The starting design was a 65-residue, three-helix minibinder set against a Lactobacillus ADP ribosyltransferase domain-containing protein.

Target sequence: MAISKYTSSDSYKINAALRHGEELDDDMKNLQYYLDSALTKLPKYDGDKPLQRDYFFTPDGAMEFMQQFTDGDEFMDKAYISSSKGHYGEGTEQVHVTIVKSETGRDISKYNSDEKEVLFARNTKFRVSNIKLGDDDIWYMDWSEIVE

Starting design: MSLLEEYIIALKDGDATPKFFIYVADNMPPDTEEERALKRHAYRFIAKMKGPEAEKAKKYLEENE

Predicted structure:
């Protein structure tokens, strides 16, 4: 099952290849094809709570990552974006994203043992706002999904 | 791909999760200096957590610098 395979360790491989323009092997091409199809058919997340996305970097890595974001501008991830209905970084993350508006995120919680995951398809766009470095040395920003 | 390669990729993109740090820490072989360094690196993230996984990580770091 494509979603079950994605929620295993294969997610890092396919997402890295997508972000960096690398060629997918045949297994990853099949995963991409069936995952794209499955995501159009699953129920959208329609809950009231914002979604959470945490990133775990070195301090220098976090600073480098944050350079791509300008308050008020668009951001598009070429890969799939995993998010959660709940908090999961527990203060260990270097970047904490709150997805304040989800239009196309798909609830895949029944396929994930955590029962909280909402997954966004490839090439989802967000408007970025409220970028700040907190007193806790964690970068914060909000993402609001843009649908064209 | 090897666990070492997978960890480097996840760290570069920031995609690792607390569960993945625990998996790396427990399963990275300690055979080369690079592997030992990455194992310590994973435990440093875990040590910031609360609960028994963090206690295990702190003990490992004390014993292995």
């Amino acid at each position: 099952m494509a979603i079950s395979k994605y929620t295993s360790s294969d997610s890092y491989k396919i997402n890295a290849a997508l972000r960096h323009g690398e060629e997918l092997d045949d297994d990853m091409k099949n995963l991409q094809y069936y995952l794209d199809s499955a995501l159009t058919k699953l129920p959208k997340y329609d809950g009231d709570k914002p979604l959470q996305r945490d990133y775990f970097f070195t301090p220098d890595g976090a600073m480098e990552f944050m350079q791509q974001f300008t308050d008020g501008d668009e951001f598009m991830d070429k890969a799939y974006i995993s998010s959660s209905k709940g908090h999961y970084g527990e203060g260990t993350e270097q970047v904490h994203v709150t997805i304040v508006k989800s239009e196309t995120g798909r609830d895949i919680s029944k396929y994930n043992s955590d029962e909280k995951e909402v997954l966004f398809a490839r090439n989802t766009k967000f408007r970025v706002s409220n970028i700040k470095l907190g007193d806790d040395d964690i970068w914060y920003m909000d993402w609001s999904e843009i649908v064209e | 791909m090897s666990l070492l390669e997978e960890y480097i990729i996840a760290l570069k993109d920031g995609d690792a999760t607390p569960k993945f740090f625990i998996y790396v820490a427990d399963n990275m072989p300690p055979d080369t200096e690079e592997e030992r360094a990455l194992k310590r690196h994973a435990y440093r993230f875990i040590a910031k957590m609360k609960g028994p996984e963090a206690e295990k990580a702190k003990k490992y770091l004390e014993e292995n610098e």

The binder's Glu6, Ala10 and Phe20 rested on target Tyr12, and its Pro18, Phe21 and Phe45 on target Phe56. Around the binder's first loop, Asp13 and Asp15 paired with target arginines, and Gly14 made a backbone hydrogen bond with target Phe56. All structures and binding effects here were a model's best guesses, not measurements. Each trial mutated the incumbent, the best binder so far.

## Trial 1

Owing to lysine 12 to asparagine, proline 18 to alanine and methionine 49 to glutamate, the complex was predicted to weaken. No reliable pose emerged. Of these binder residues, only Pro18 had packed firmly, on target Phe56, so losing its rigid ring may have mattered.

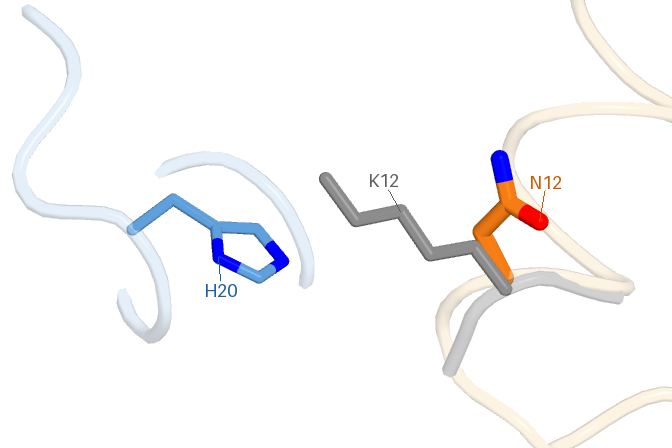
Lysine 12 to asparagine near target His20, with the old side chain gray, the new one orange and target residues blue. The close-ups each come from a single predicted structure, whose polar contacts are dashed; the text counts only contacts that most of the models share.

## Trial 2

The glycine 14 to leucine, proline 18 to isoleucine and phenylalanine 45 to valine variant showed poorer predicted binding. All three positions had met target Phe56, and the model could not place the variant confidently. Glycine permits backbone angles that leucine resists, so the loop may have been strained.

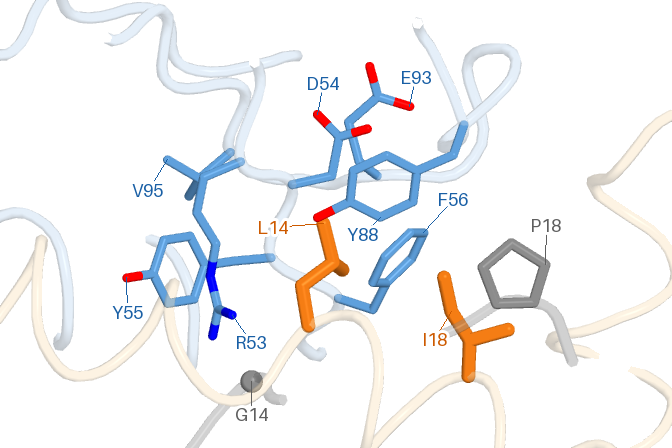
Glycine 14 to leucine and proline 18 to isoleucine near target Arg53, Tyr55 and Phe56.

## Trial 3

With aspartate 13 to valine and histidine 41 to tyrosine, computed affinity fell below the incumbent's, and the pose became uncertain. Valine could replace neither Asp13's salt bridge to target Arg19 nor its hydrogen bond to target His20. Binder His41 had made no steady contact.

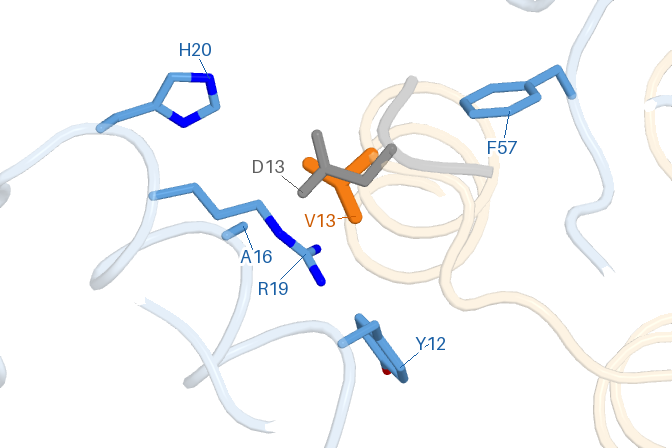
Aspartate 13 to valine near target Arg19 and His20.

## Trial 4

Owing to glutamate 6 to serine, alanine 16 to phenylalanine and methionine 49 to lysine, the modelled complex weakened and had no dependable pose. Binder Glu6 had packed on target Tyr12, while Ala16 had only grazed target Tyr12 and Phe56. Serine may have been too short, or phenylalanine too bulky.

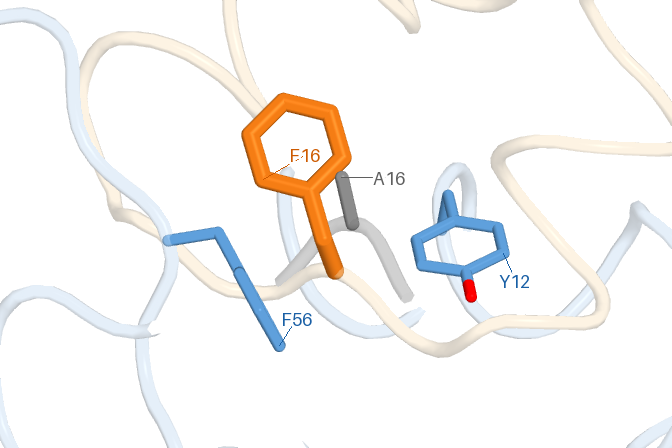
Alanine 16 to phenylalanine near target Tyr12 and Phe56.

## Trial 5

The phenylalanine 20 to leucine, methionine 49 to arginine and lysine 50 to leucine variant showed about the same predicted binding. Leu20 kept the packing on target Tyr12, and position 50 still only brushed target Glu90. Arg49 added a salt bridge to Glu90 and hydrogen bonds to target Thr92 and the Tyr88 and Gly89 backbone. These gains brought no net benefit, and the incumbent stayed.

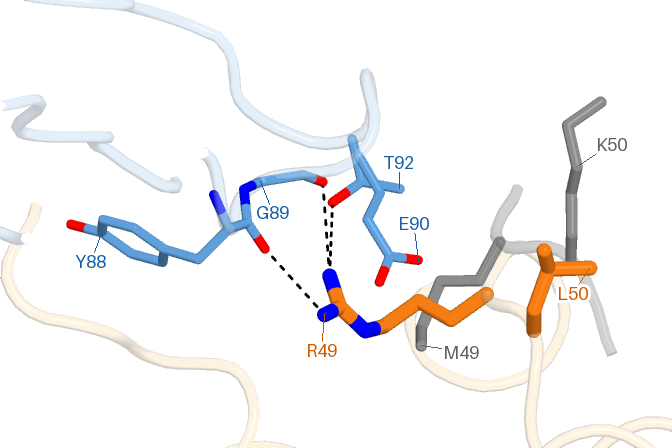
Methionine 49 to arginine and lysine 50 to leucine near target Tyr88, Gly89, Glu90 and Thr92.

## Trial 6

With glycine 14 to phenylalanine, threonine 17 to tyrosine and proline 18 to tyrosine, expected affinity decreased. No trustworthy pose was found. Aromatic rings in and beside the binder's first loop probably crowded its close approach to target Phe56.

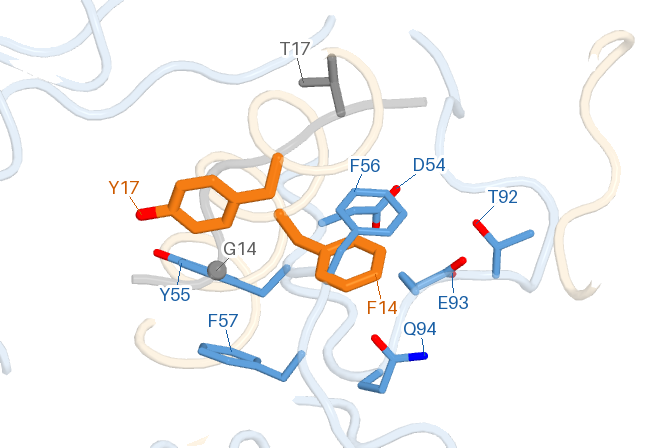
Threonine 17 to tyrosine and glycine 14 to phenylalanine near target Tyr55, Phe56 and Phe57.

## Trial 7

Owing to aspartate 15 to glycine and proline 18 to glutamate, the complex was predicted to weaken, with its pose unresolved. Glycine removed the carboxylate that had bridged target Arg19 and Arg53. Glutamate put a charge where proline had packed on target Phe56. Either could have hurt.

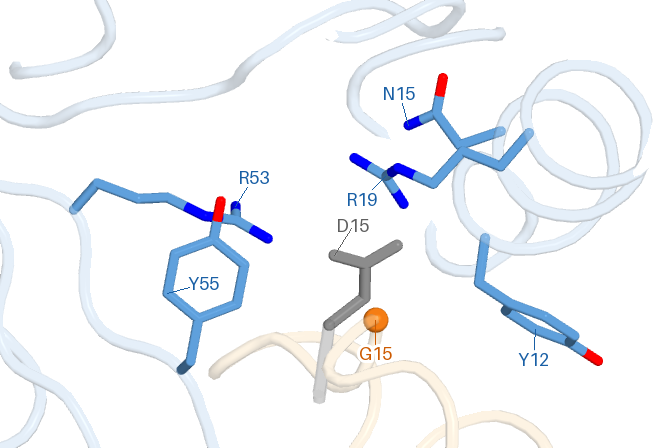
Aspartate 15 to glycine near target Tyr12, Arg19 and Arg53.

## Trial 8

The leucine 11 to isoleucine, glycine 14 to aspartate and phenylalanine 21 to methionine variant showed poorer modelled binding and no settled pose. All three positions had lain by target Phe56, Leu11 only loosely. A charged side chain at 14 may have disturbed the backbone pairing there.

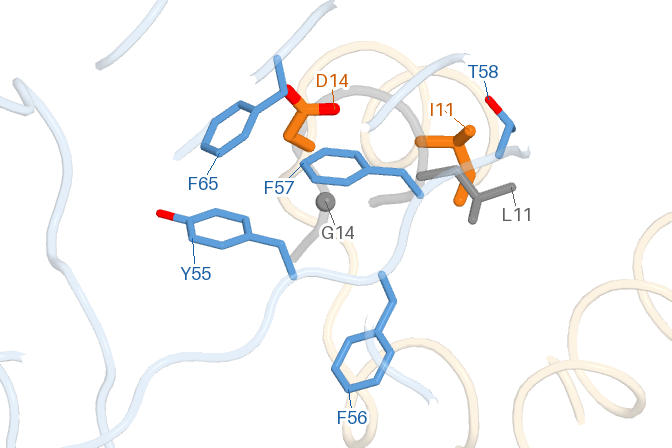
Glycine 14 to aspartate and leucine 11 to isoleucine near target Phe56, Phe57 and Thr58.

## Trial 9

With glutamate 6 to asparagine, glycine 14 to valine and lysine 19 to tyrosine, predicted affinity decreased and placement became unreliable. Binder Lys19 had only skimmed target Ser113. Likelier causes were a shorter reach toward target Tyr12 or a branched residue in the loop.

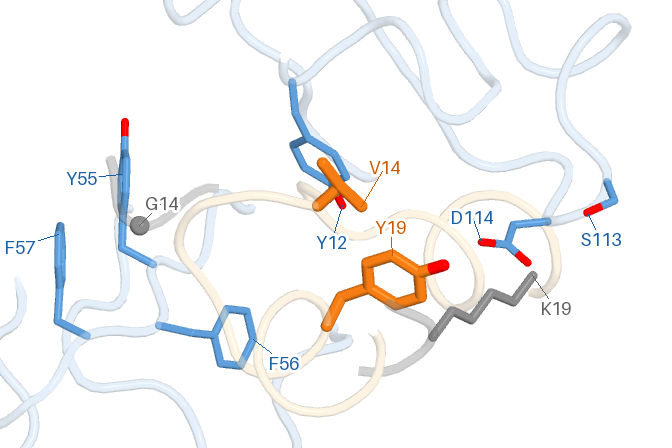
Glycine 14 to valine and lysine 19 to tyrosine near target Phe56 and Ser113.

## Trial 10

Owing to aspartate 15 to glutamate, alanine 16 to glycine and histidine 41 to tyrosine, the computed complex strengthened, and this variant became the incumbent. The longer Glu15 kept the contacts with target Tyr12, Arg19 and Arg53 and added a hydrogen bond to target Asn15, a plausible source of the gain. Gly16 touched little and Tyr41 made no steady contact. The pose shifted, loosening binder Phe21 from target Phe56.

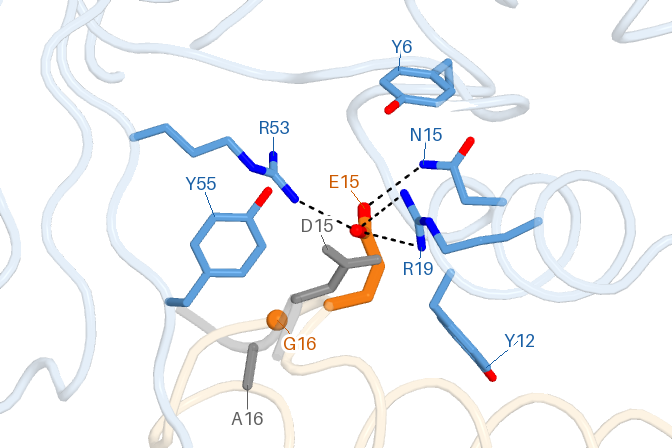
Aspartate 15 to glutamate and alanine 16 to glycine near target Tyr12, Asn15, Arg19 and Arg53.

## Trial 11

The lysine 12 to isoleucine, phenylalanine 21 to tyrosine and lysine 48 to serine variant showed poorer predicted binding. Tyr21 gained a hydrogen bond to the backbone of target Phe56, and position 12 remained marginal. Ser48 lost the lysine's packing on target Thr58, and the binder's first helix let go of some contacts, perhaps outweighing the gains.

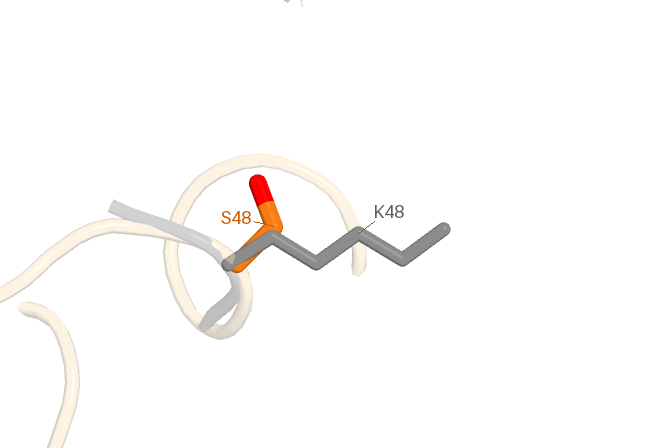
Lysine 48 to serine, with no target residue close enough to be drawn.

## Trial 12

With methionine 1 to asparagine, phenylalanine 45 to alanine and methionine 49 to isoleucine, expected affinity dropped sharply. The old side chains had packed on target Glu22, Thr58 and Phe57, respectively. Shortening them together probably removed too much packing, and no credible pose remained.

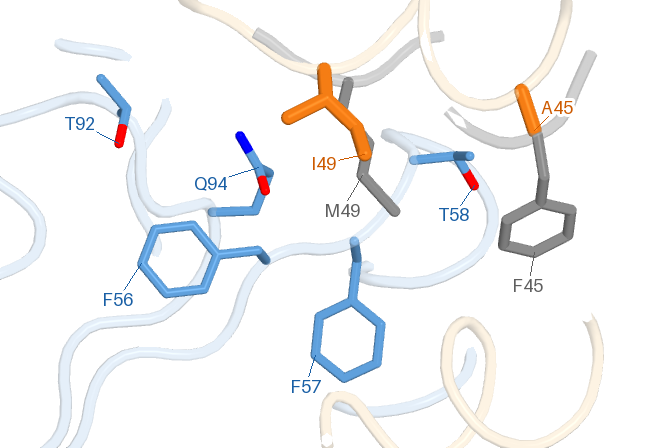
Methionine 49 to isoleucine and phenylalanine 45 to alanine near target Phe57, Thr58 and Thr92.

## Trial 13

Owing to aspartate 13 to lysine, glycine 14 to alanine and glutamate 15 to alanine, the modelled complex weakened greatly and lacked a reliable pose. The acids that had engaged target Arg19, His20 and Arg53 were gone, and the lysine probably faced repulsion from the arginines.

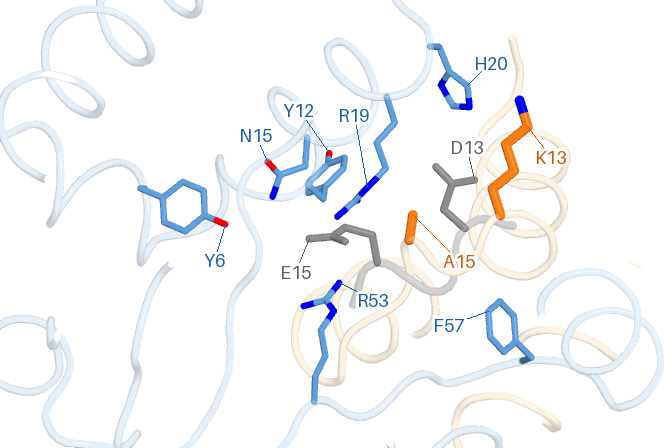
Aspartate 13 to lysine and glutamate 15 to alanine near target Arg19, His20 and Arg53.

## Trial 14

The phenylalanine 21 to threonine and alanine 37 to glutamate variant showed better predicted binding and became the incumbent. Neither new residue steadily touched the target, and Phe21 had only brushed target Phe56, so the benefit seemed indirect. Elsewhere, binder Tyr7 settled on target Tyr12, Met49 reached target Phe56, and the Gly14 backbone bonded to target Arg53.

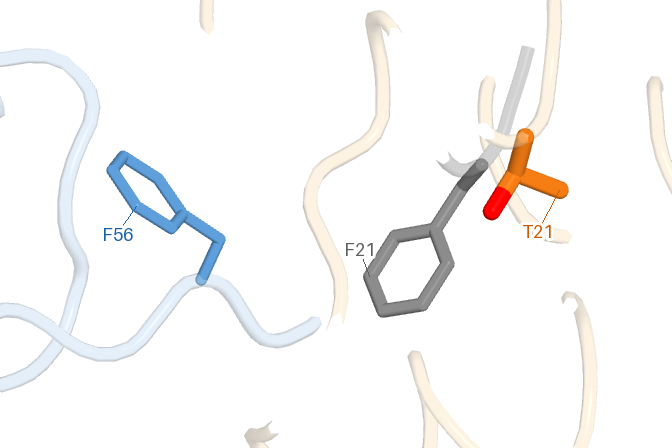
Phenylalanine 21 to threonine near target Phe56.

## Trial 15

With threonine 21 to phenylalanine, phenylalanine 45 to valine and isoleucine 46 to valine, computed affinity rose greatly, making this the incumbent. In a shifted pose, the restored Phe21 packed on target Phe56 and Phe57. Position 45 moved from target Thr58 to Thr92, while 46 stayed out of contact. Binder Leu11 gained packing on Phe56 and a backbone hydrogen bond with Thr58, and binder Glu6 bonded to target Tyr12.

The smaller valines may have let the binder reseat. Val45 had also appeared in trial 2, but alongside changes to Gly14 and Pro18.

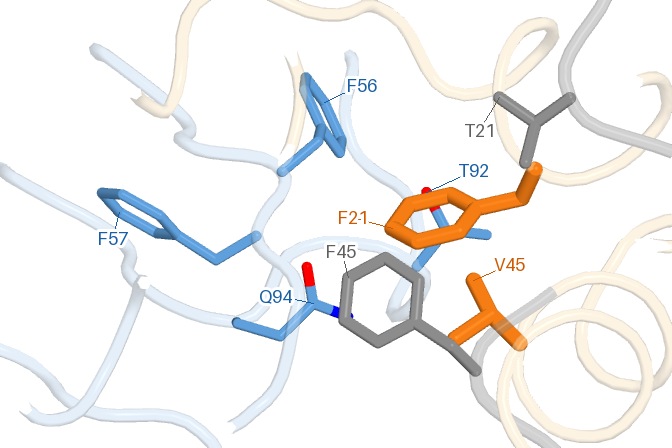
Threonine 21 to phenylalanine and phenylalanine 45 to valine near target Phe56, Phe57 and Thr92.

## Trial 16

Owing to alanine 10 to valine and lysine 48 to arginine, the complex was predicted to weaken severely, leaving the pose uncertain. Binder Lys48 had only grazed target Gly91 and Thr92. Ala10 had sat against target Tyr12, where there may have been no room for valine.

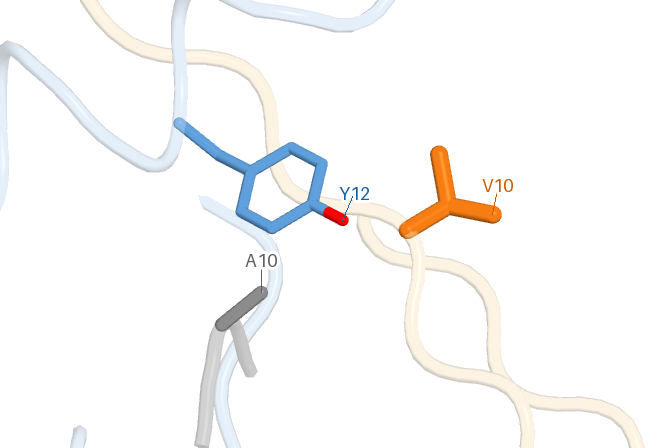
Alanine 10 to valine near target Tyr12.

## Trial 17

The glutamate 15 to aspartate, glycine 16 to aspartate and leucine 38 to methionine variant showed much poorer modelled binding. Asp15 paired with target Arg19 and Arg53 but no longer reached target Asn15, and binder Gly14 lost its bond to Arg53. Asp16 placed a charge near target Tyr12 and Phe56. Met38's new packing on target Thr58 apparently did not compensate.

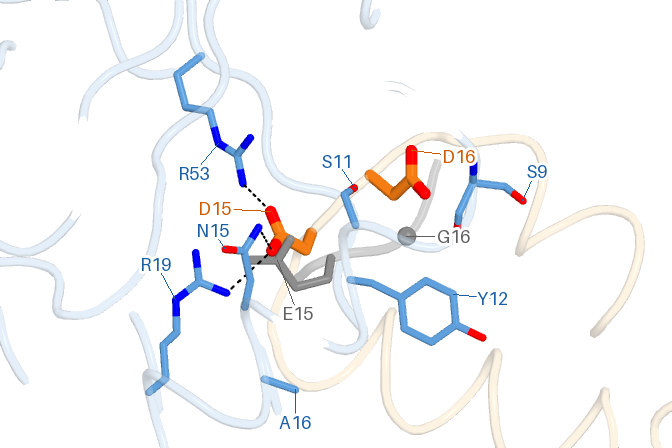
Glutamate 15 to aspartate and glycine 16 to aspartate near target Tyr12, Asn15, Arg19 and Arg53.

## Trial 18

With glycine 16 to aspartate and tyrosine 41 to valine, predicted affinity fell steeply, and no dependable pose was found. In the incumbent, Tyr41 had bonded to the backbone of target Phe57 and packed on target Thr58 and Pro59. Valine lacked both the hydroxyl and the reach, though Asp16 may have shared the blame.

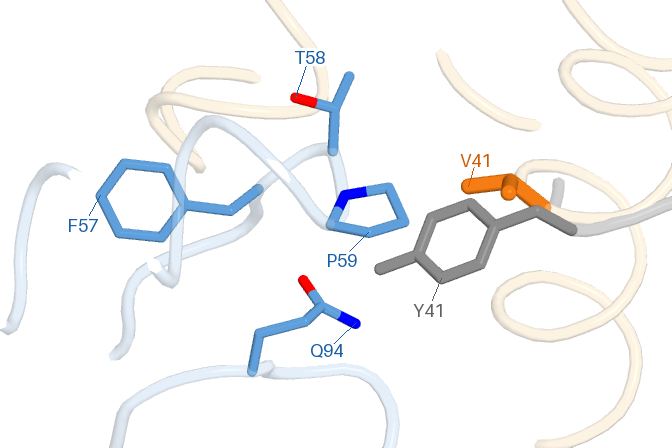
Tyrosine 41 to valine near target Phe57, Thr58 and Pro59.

## What the predictions favored

The best design came from trial 15, with a confident interface and far better predicted binding than the start. It carried forward Glu15, Gly16, Glu37, Tyr41, Val45 and Val46.

Final design: MSLLEEYIIALKDGEGTPKFFIYVADNMPPDTEEERELKRYAYRVVAKMKGPEAEKAKKYLEENE

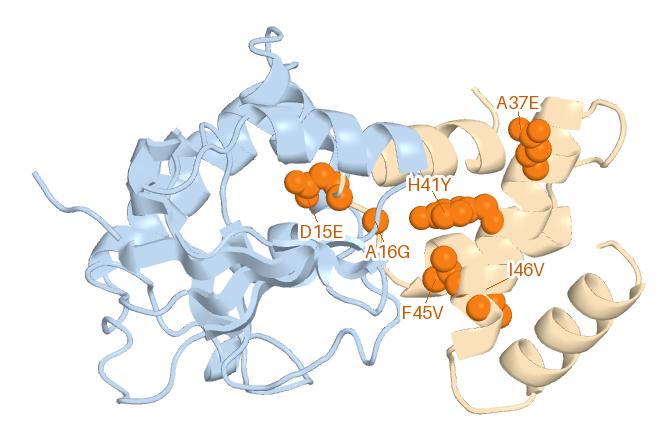
The final complex, with the target pale blue, the binder pale orange and the side chains that differ from the start as orange spheres.

Because mutations came in groups, each position's role remained an inference. The predictions favored acids at binder positions 13 and 15, facing target His20 and Arg19, with glutamate at 15 long enough to reach target Asn15. Around target Tyr12, they favored Glu6, a small Ala10 and a hydrophobic residue at 20. Along target Phe56 to Pro59, they favored the binder's Leu11, Pro18, Phe21 and Tyr41, combining nonpolar packing with hydrogen bonds to the target backbone. Binder Val45 and Met49 supplied packing on target Thr92.

The predictions argued against replacing binder Gly14 or Pro18, removing either acid, enlarging Ala10, shortening Tyr41, or putting bulk or negative charge at position 16.